The target is TnpB, an accessory protein of an IS66 family insertion sequence element from a Clostridiaceae bacterium. Its binding site is an exposed, largely hydrophobic β-strand with charged residues nearby.

Target sequence: MLNLNSEQKIFLAKGVTDLRKSITSLSILVAQEFELDPHDRNVYVFCNRRRNRIKILQYDHNGFILYLKALDQGKFIWPKENESDLLEVTNKELGWLLHGLSLVEKRSETGEKKYYSY

Starting binder, a 73-residue miniprotein: QRDPRGDYWLVIVYYLDDQGEPQAEIRFSGDRIDAERFRELLRSPTSPQAFLDAAERAFDEIIEERRRRRRRR

The binder's first strand, Y8 to Y15, lies along target F64 to A70, joined to it by backbone hydrogen bonds. Its second helix covers target L68 and A70 and forms salt bridges with target K55, R53 and D72. All structures and binding outcomes here are computed, not measured. Each mutant alters the binder and is compared with the baseline, the best design so far.

Carrying E56→H + R70→N, the binder is predicted to bind less well. Salt bridges from E56 to target K55 and from R70 to target D72 give way to hydrogen bonds, and position 56 stops packing on target L68. Neutral groups probably replace these charge pairs poorly, though the two losses cannot be separated.

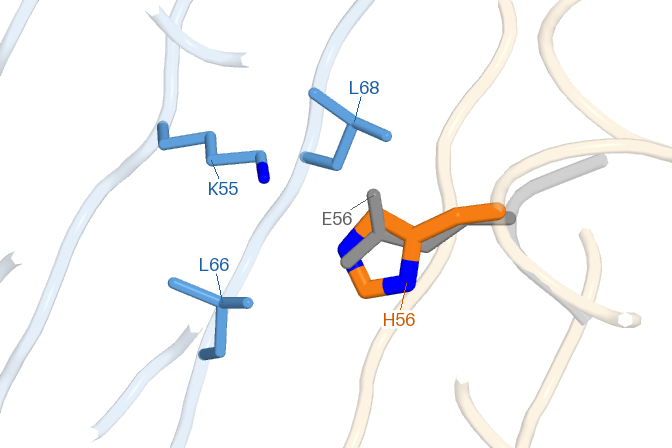
E56→H beside target K55, L66 and L68, with the old side chain gray, the new one orange and target residues blue. Throughout, dashed lines are the polar contacts of just the one model drawn; the discussion ignores those that don't recur across predictions.

Once R2→N + V13→D + L16→P is introduced, modelled binding is about the same. Loop position 2 and strand position 16 only graze the target before and after. D13 gives up valine's packing on target I65, with no evident net cost in this combination.

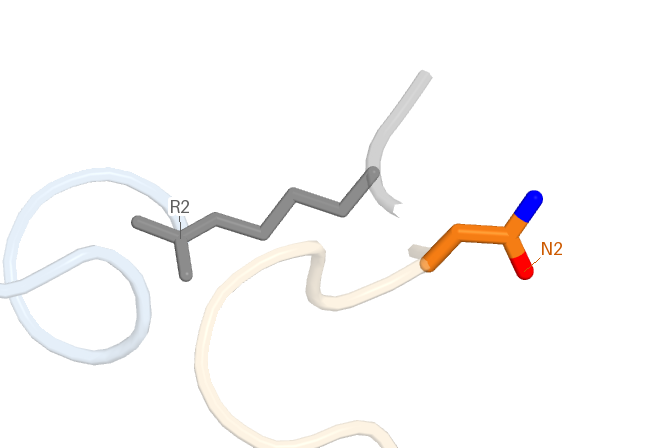
R2→N, with the old binder laid onto the new pose and no target residue close enough to draw.

W9→N + E56→F + R70→N renders the binder far less sticky in the prediction, with no reliable pose. Strand residue W9 had packed against target I56, Y67, L68, K69 and L98, a surface that small, polar asparagine is unlikely to cover. The charges that paired with target K55 and D72 also disappear, so the blame may be shared.

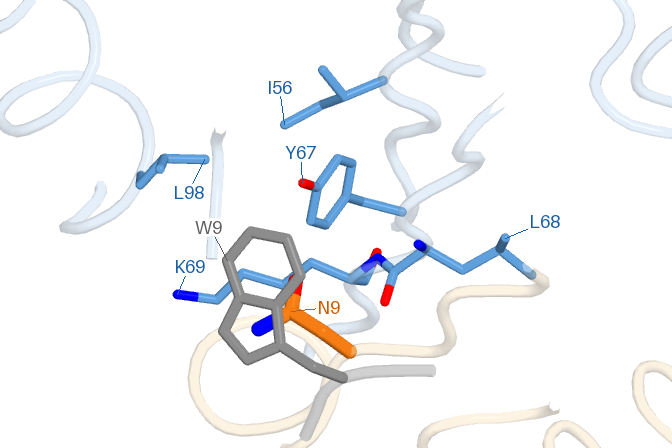
W9→N laid onto the earlier pose, with target I56, Y67, L68, K69 and L98.

Applied to the baseline, Y14→K + I63→R strongly disfavors computed binding, and the binder's placement becomes uncertain. Strand residue Y14 had rested on target I23, and helix residue I63 on target A70. Both mutations bring positive charge to nonpolar contacts, a plausible reason for the loss.

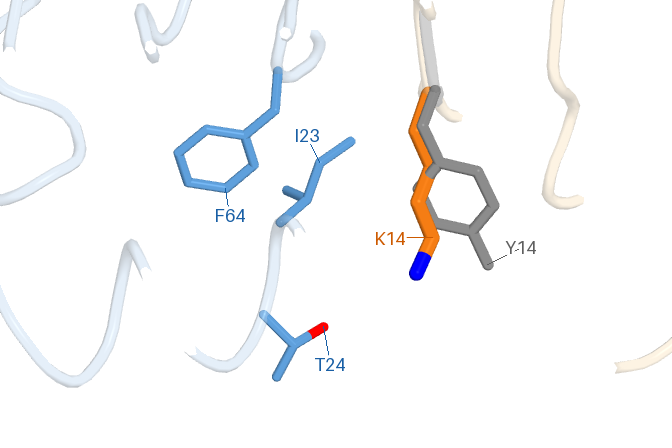
Y14→K with target I23, T24 and F64.

R2→F + I63→V is a roughly neutral change for predicted binding. Valine keeps isoleucine's contact with target A70, while F2 merely brushes target L98. Elsewhere, binder Y8 gains packing on target D72 and binder E56 loses it on target L68.

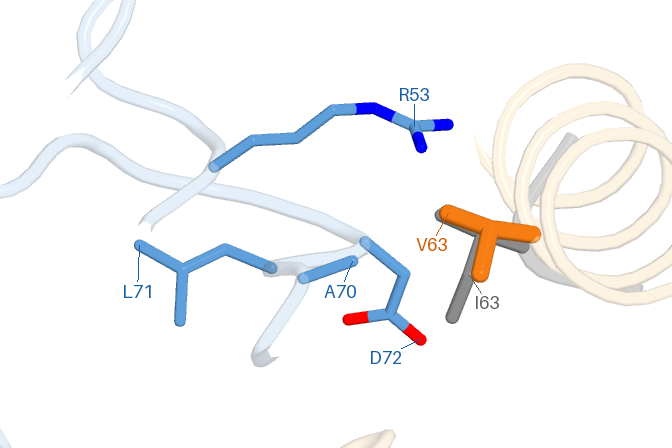
I63→V with target R53, A70, L71 and D72.

With I12→T + R66→Y + R67→I, expected binding is greatly impaired and no dependable complex emerges. I12 had packed on target L66 in the middle of the paired strand, and both helix arginines had contacted target D72. Threonine suits a strand but offers less hydrophobic surface, which may compound the loss of the arginines.

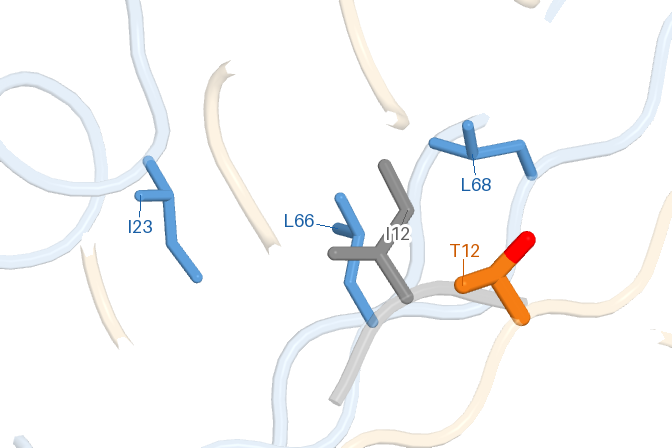
I12→T with target I23, L66 and L68.

After R69→A + R73→Q, the binder is predicted to be neither tighter nor weaker. These C-terminal positions have no lasting target contact in either form. Binder E64 gains salt bridges to target R50 and R53, while binder R66 loses its bridge to target D72.

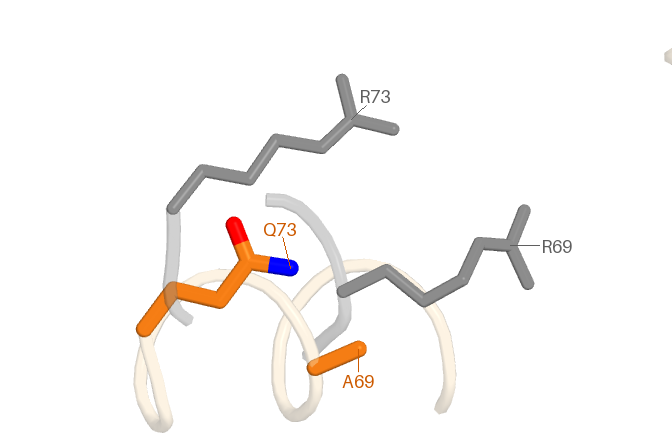
R69→A and R73→Q, with no target residue near enough to draw.

L10→E + F59→Y leaves the binder much less sticky in the model, without a trustworthy pose. L10 on the strand and F59 on the helix had both packed on target L68. Burying a carboxylate and a hydroxyl around that leucine would probably be costly, though either could dominate.

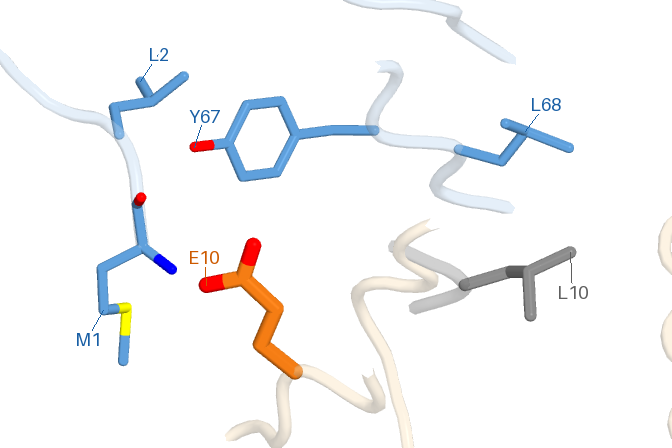
L10→E laid onto the earlier pose, with target M1, L2, Y67 and L68.

Applied to the baseline, which is still the starting design, R2→N + L16→P + Q49→E favors predicted binding. N2 and helix residue E49 make no steady target contact, P16 only skims target N62, as leucine did, and binder E56 loses its packing on target L68. The contacts do not explain the gain. All three mutations are carried forward as the new baseline.

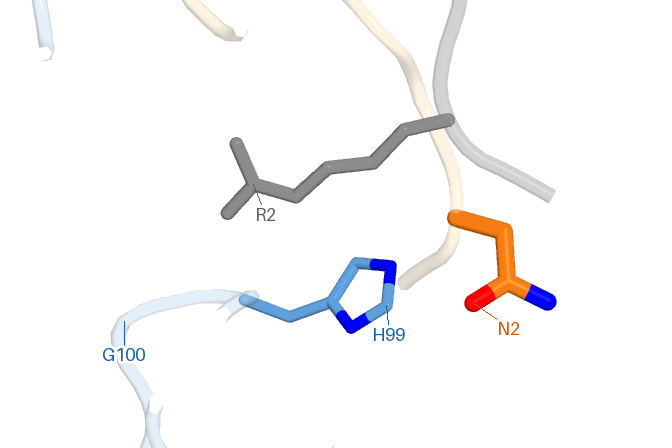
R2→N with target H99 and G100.

Introduced into this binder, V13→D + E56→S is a computed setback. D13 again forfeits the packing on target I65, and short, neutral serine cannot keep the salt bridge to target K55. Since V13→D was tolerated in another combination, position 56 is the likelier cause.

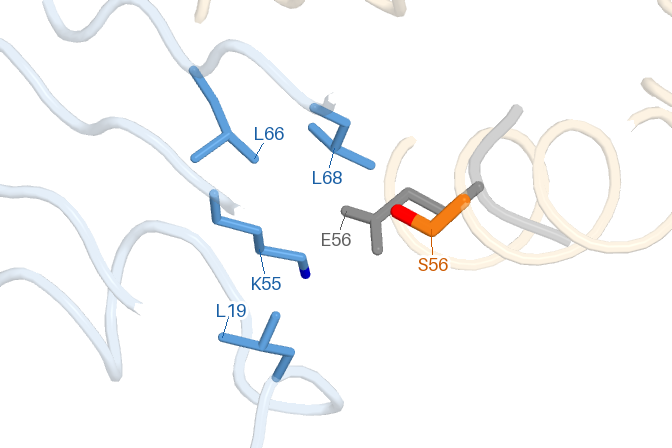
E56→S with target L19, K55, L66 and L68.

Carrying E56→A + R66→I + R67→E, the binder is impaired in modelled binding. The salt bridges to target K55 and D72 from positions 56 and 66 vanish. E67 removes a like-charge pairing with target R50, but also gives up arginine's packing on target D72 and its hydrogen bond to the target L71 backbone. New contacts from binder L52 and D53 around target I23 apparently do not compensate.

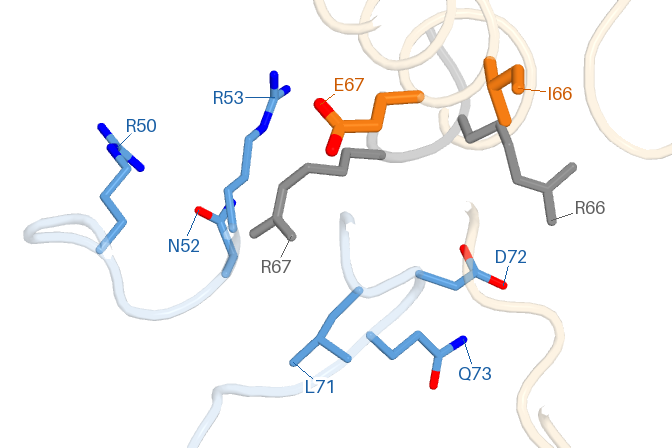
R67→E and R66→I with target R50, N52, R53, L71, D72 and Q73.

Once E56→F + I63→W + R70→H is introduced, predicted binding weakens. F56 packs on target L66 and L68, and W63 reaches beyond target A70 to R53 and L71. However, binder positions 56, 70 and 7 lose their salt bridges, and binder W9 leaves target I56 and L98. Added aromatic bulk seems a poor exchange for these interactions.

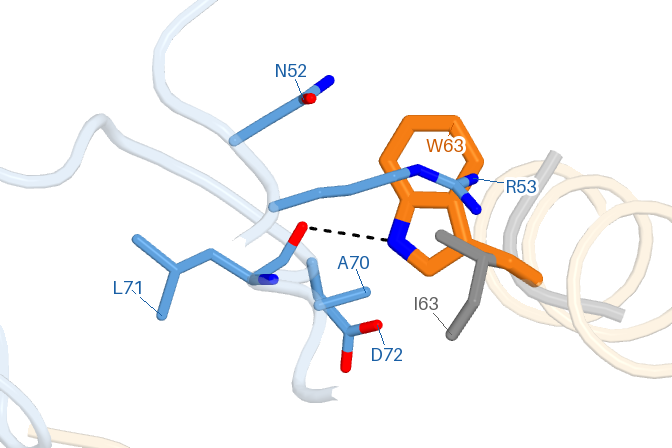
I63→W with target N52, R53, A70, L71 and D72.

F59→W + R67→V makes the binder far less sticky by prediction. W59 keeps target L68 but loses A70. V67 still touches target D72 but drops the hydrogen bond to target L71, and neighboring binder R66 lets go of D72. The larger ring may unseat the helix, although its effect is not isolated.

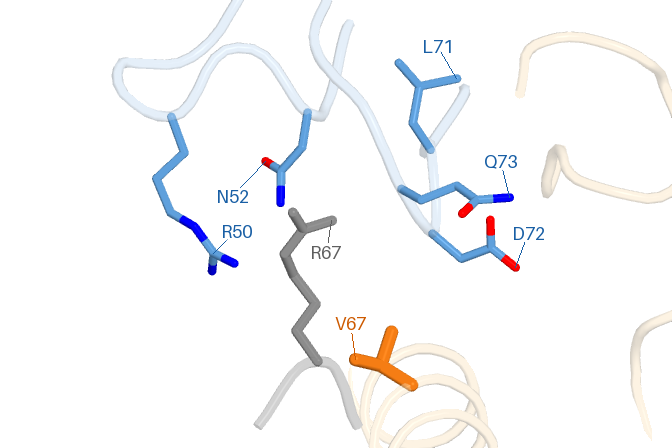
R67→V with target R50, N52, L71, D72 and Q73.

Applied to the baseline, I12→W + E56→Q sharply disfavors modelled binding, and the pose shifts. W12 packs on target I65 instead of L66, and backbone hydrogen bonds to target L66 and A70 are lost. Q56 hydrogen-bonds to target K55 without a charge pair. Tryptophan is perhaps too large to preserve the strand pairing.

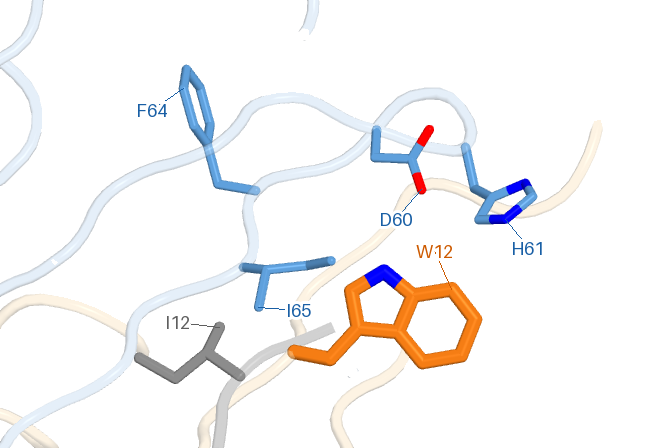
I12→W, with the old binder laid onto the new pose, beside target D60, H61, F64 and I65.

Q1→N + E56→M + I63→V is a setback for expected binding. Position 1 remains free of the target, and V63 retains target A70 while adding R53 and D72. M56 packs on target L68 but cannot form a salt bridge with target K55. As I63→V was tolerated earlier, the missing charge is the leading suspect.

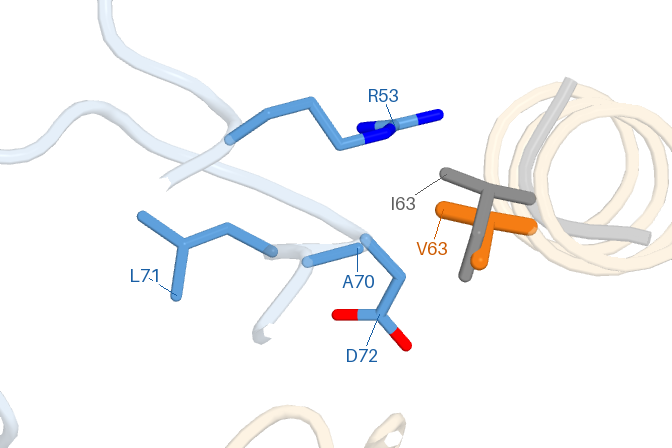
I63→V with target R53, A70, L71 and D72.

Carrying R5→Y + R67→Q, the binder is essentially unchanged in predicted binding. Loop position 5, previously unengaged, now packs on target L71, F76, L98, H99 and G100. Q67 stays on target D72 and removes the like charge near target R50, while binder D7 loses its salt bridge to target K69. The broader contact brings no clear benefit, and the baseline stands.

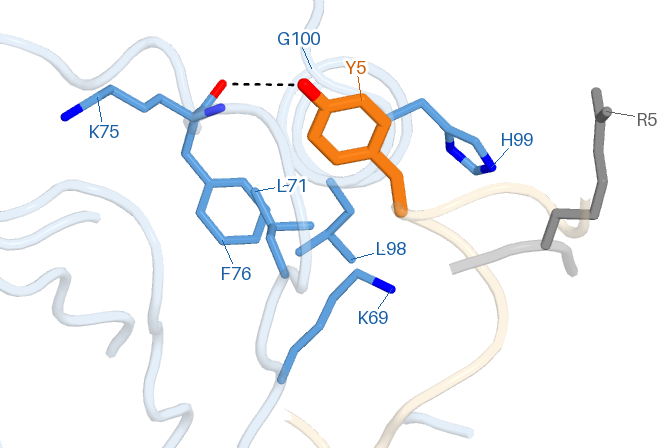
R5→Y, with the old binder laid onto the new pose, beside target K69, L71, K75, F76, L98, H99 and G100.

Once Q1→L + R66→N is introduced, the binder is predicted to bind more tightly, in a shifted pose. Unlike glutamine, L1 packs on target Y67 and L98, while binder W9 withdraws from target I56 and L98. N66 abandons target D72, but binder R32 now forms a salt bridge there and binder Y8 packs against it. Leucine's fit to the hydrophobic patch may help, though neither mutation is tested alone. Both are kept.

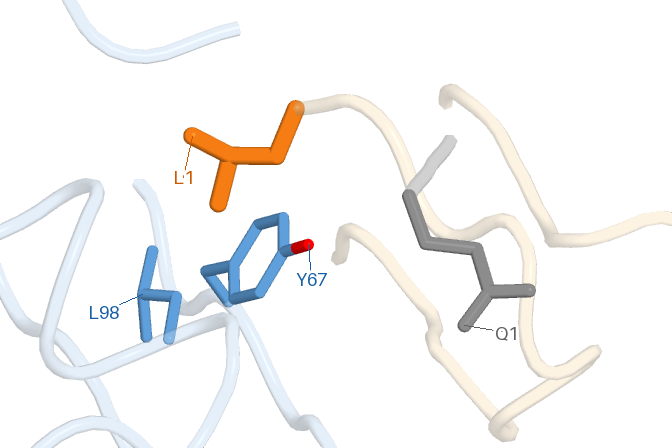
Q1→L, with the old binder laid onto the new pose, beside target Y67 and L98.

This mutant is the best design overall, with a confidently modelled interface and far better predicted binding than the start. It carries Q1→L + R2→N + L16→P + Q49→E + R66→N.

Final sequence: LNDPRGDYWLVIVYYPDDQGEPQAEIRFSGDRIDAERFRELLRSPTSPEAFLDAAERAFDEIIEENRRRRRRR

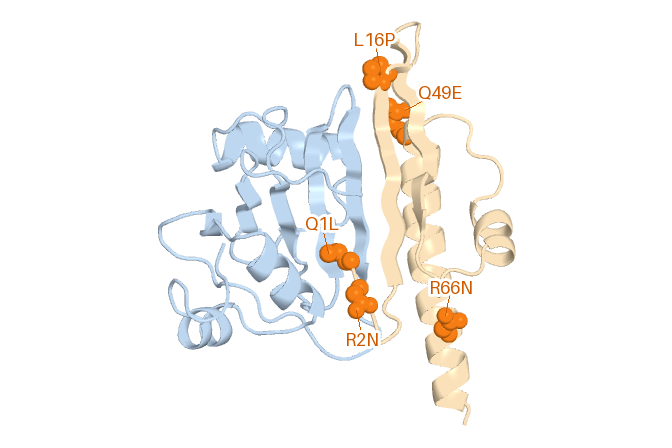
The final complex, with the target pale blue, the binder pale orange and side chains that differ from the start as orange spheres.

The predictions favor a binder that pairs backbone to backbone with target F64, L66, L68 and A70 through its own positions 14, 12, 10 and 8. Around this pairing they favor a close hydrophobic fit: aromatic W9 and Y14 on target Y67 and I23, aliphatic L10 and I12 along the strand, and F59 over target L68 and A70. Isoleucine or valine suits binder position 63, and leucine at position 1 can cover target Y67 and L98.

At the rim, the favored designs have acidic binder residues facing target K55, R53 and K69, and arginine facing target D72, though that arginine need not come from position 66. Every mutant that replaces E56 fares worse, which suggests keeping its charge. Because mutations always come in groups, the cautions are likewise inferences: avoid polar or charged substitutions at binder positions 9, 10, 12 and 14, avoid larger side chains at 12, 59 and 63, and do not expect extra packing to repay a lost salt bridge to target K55.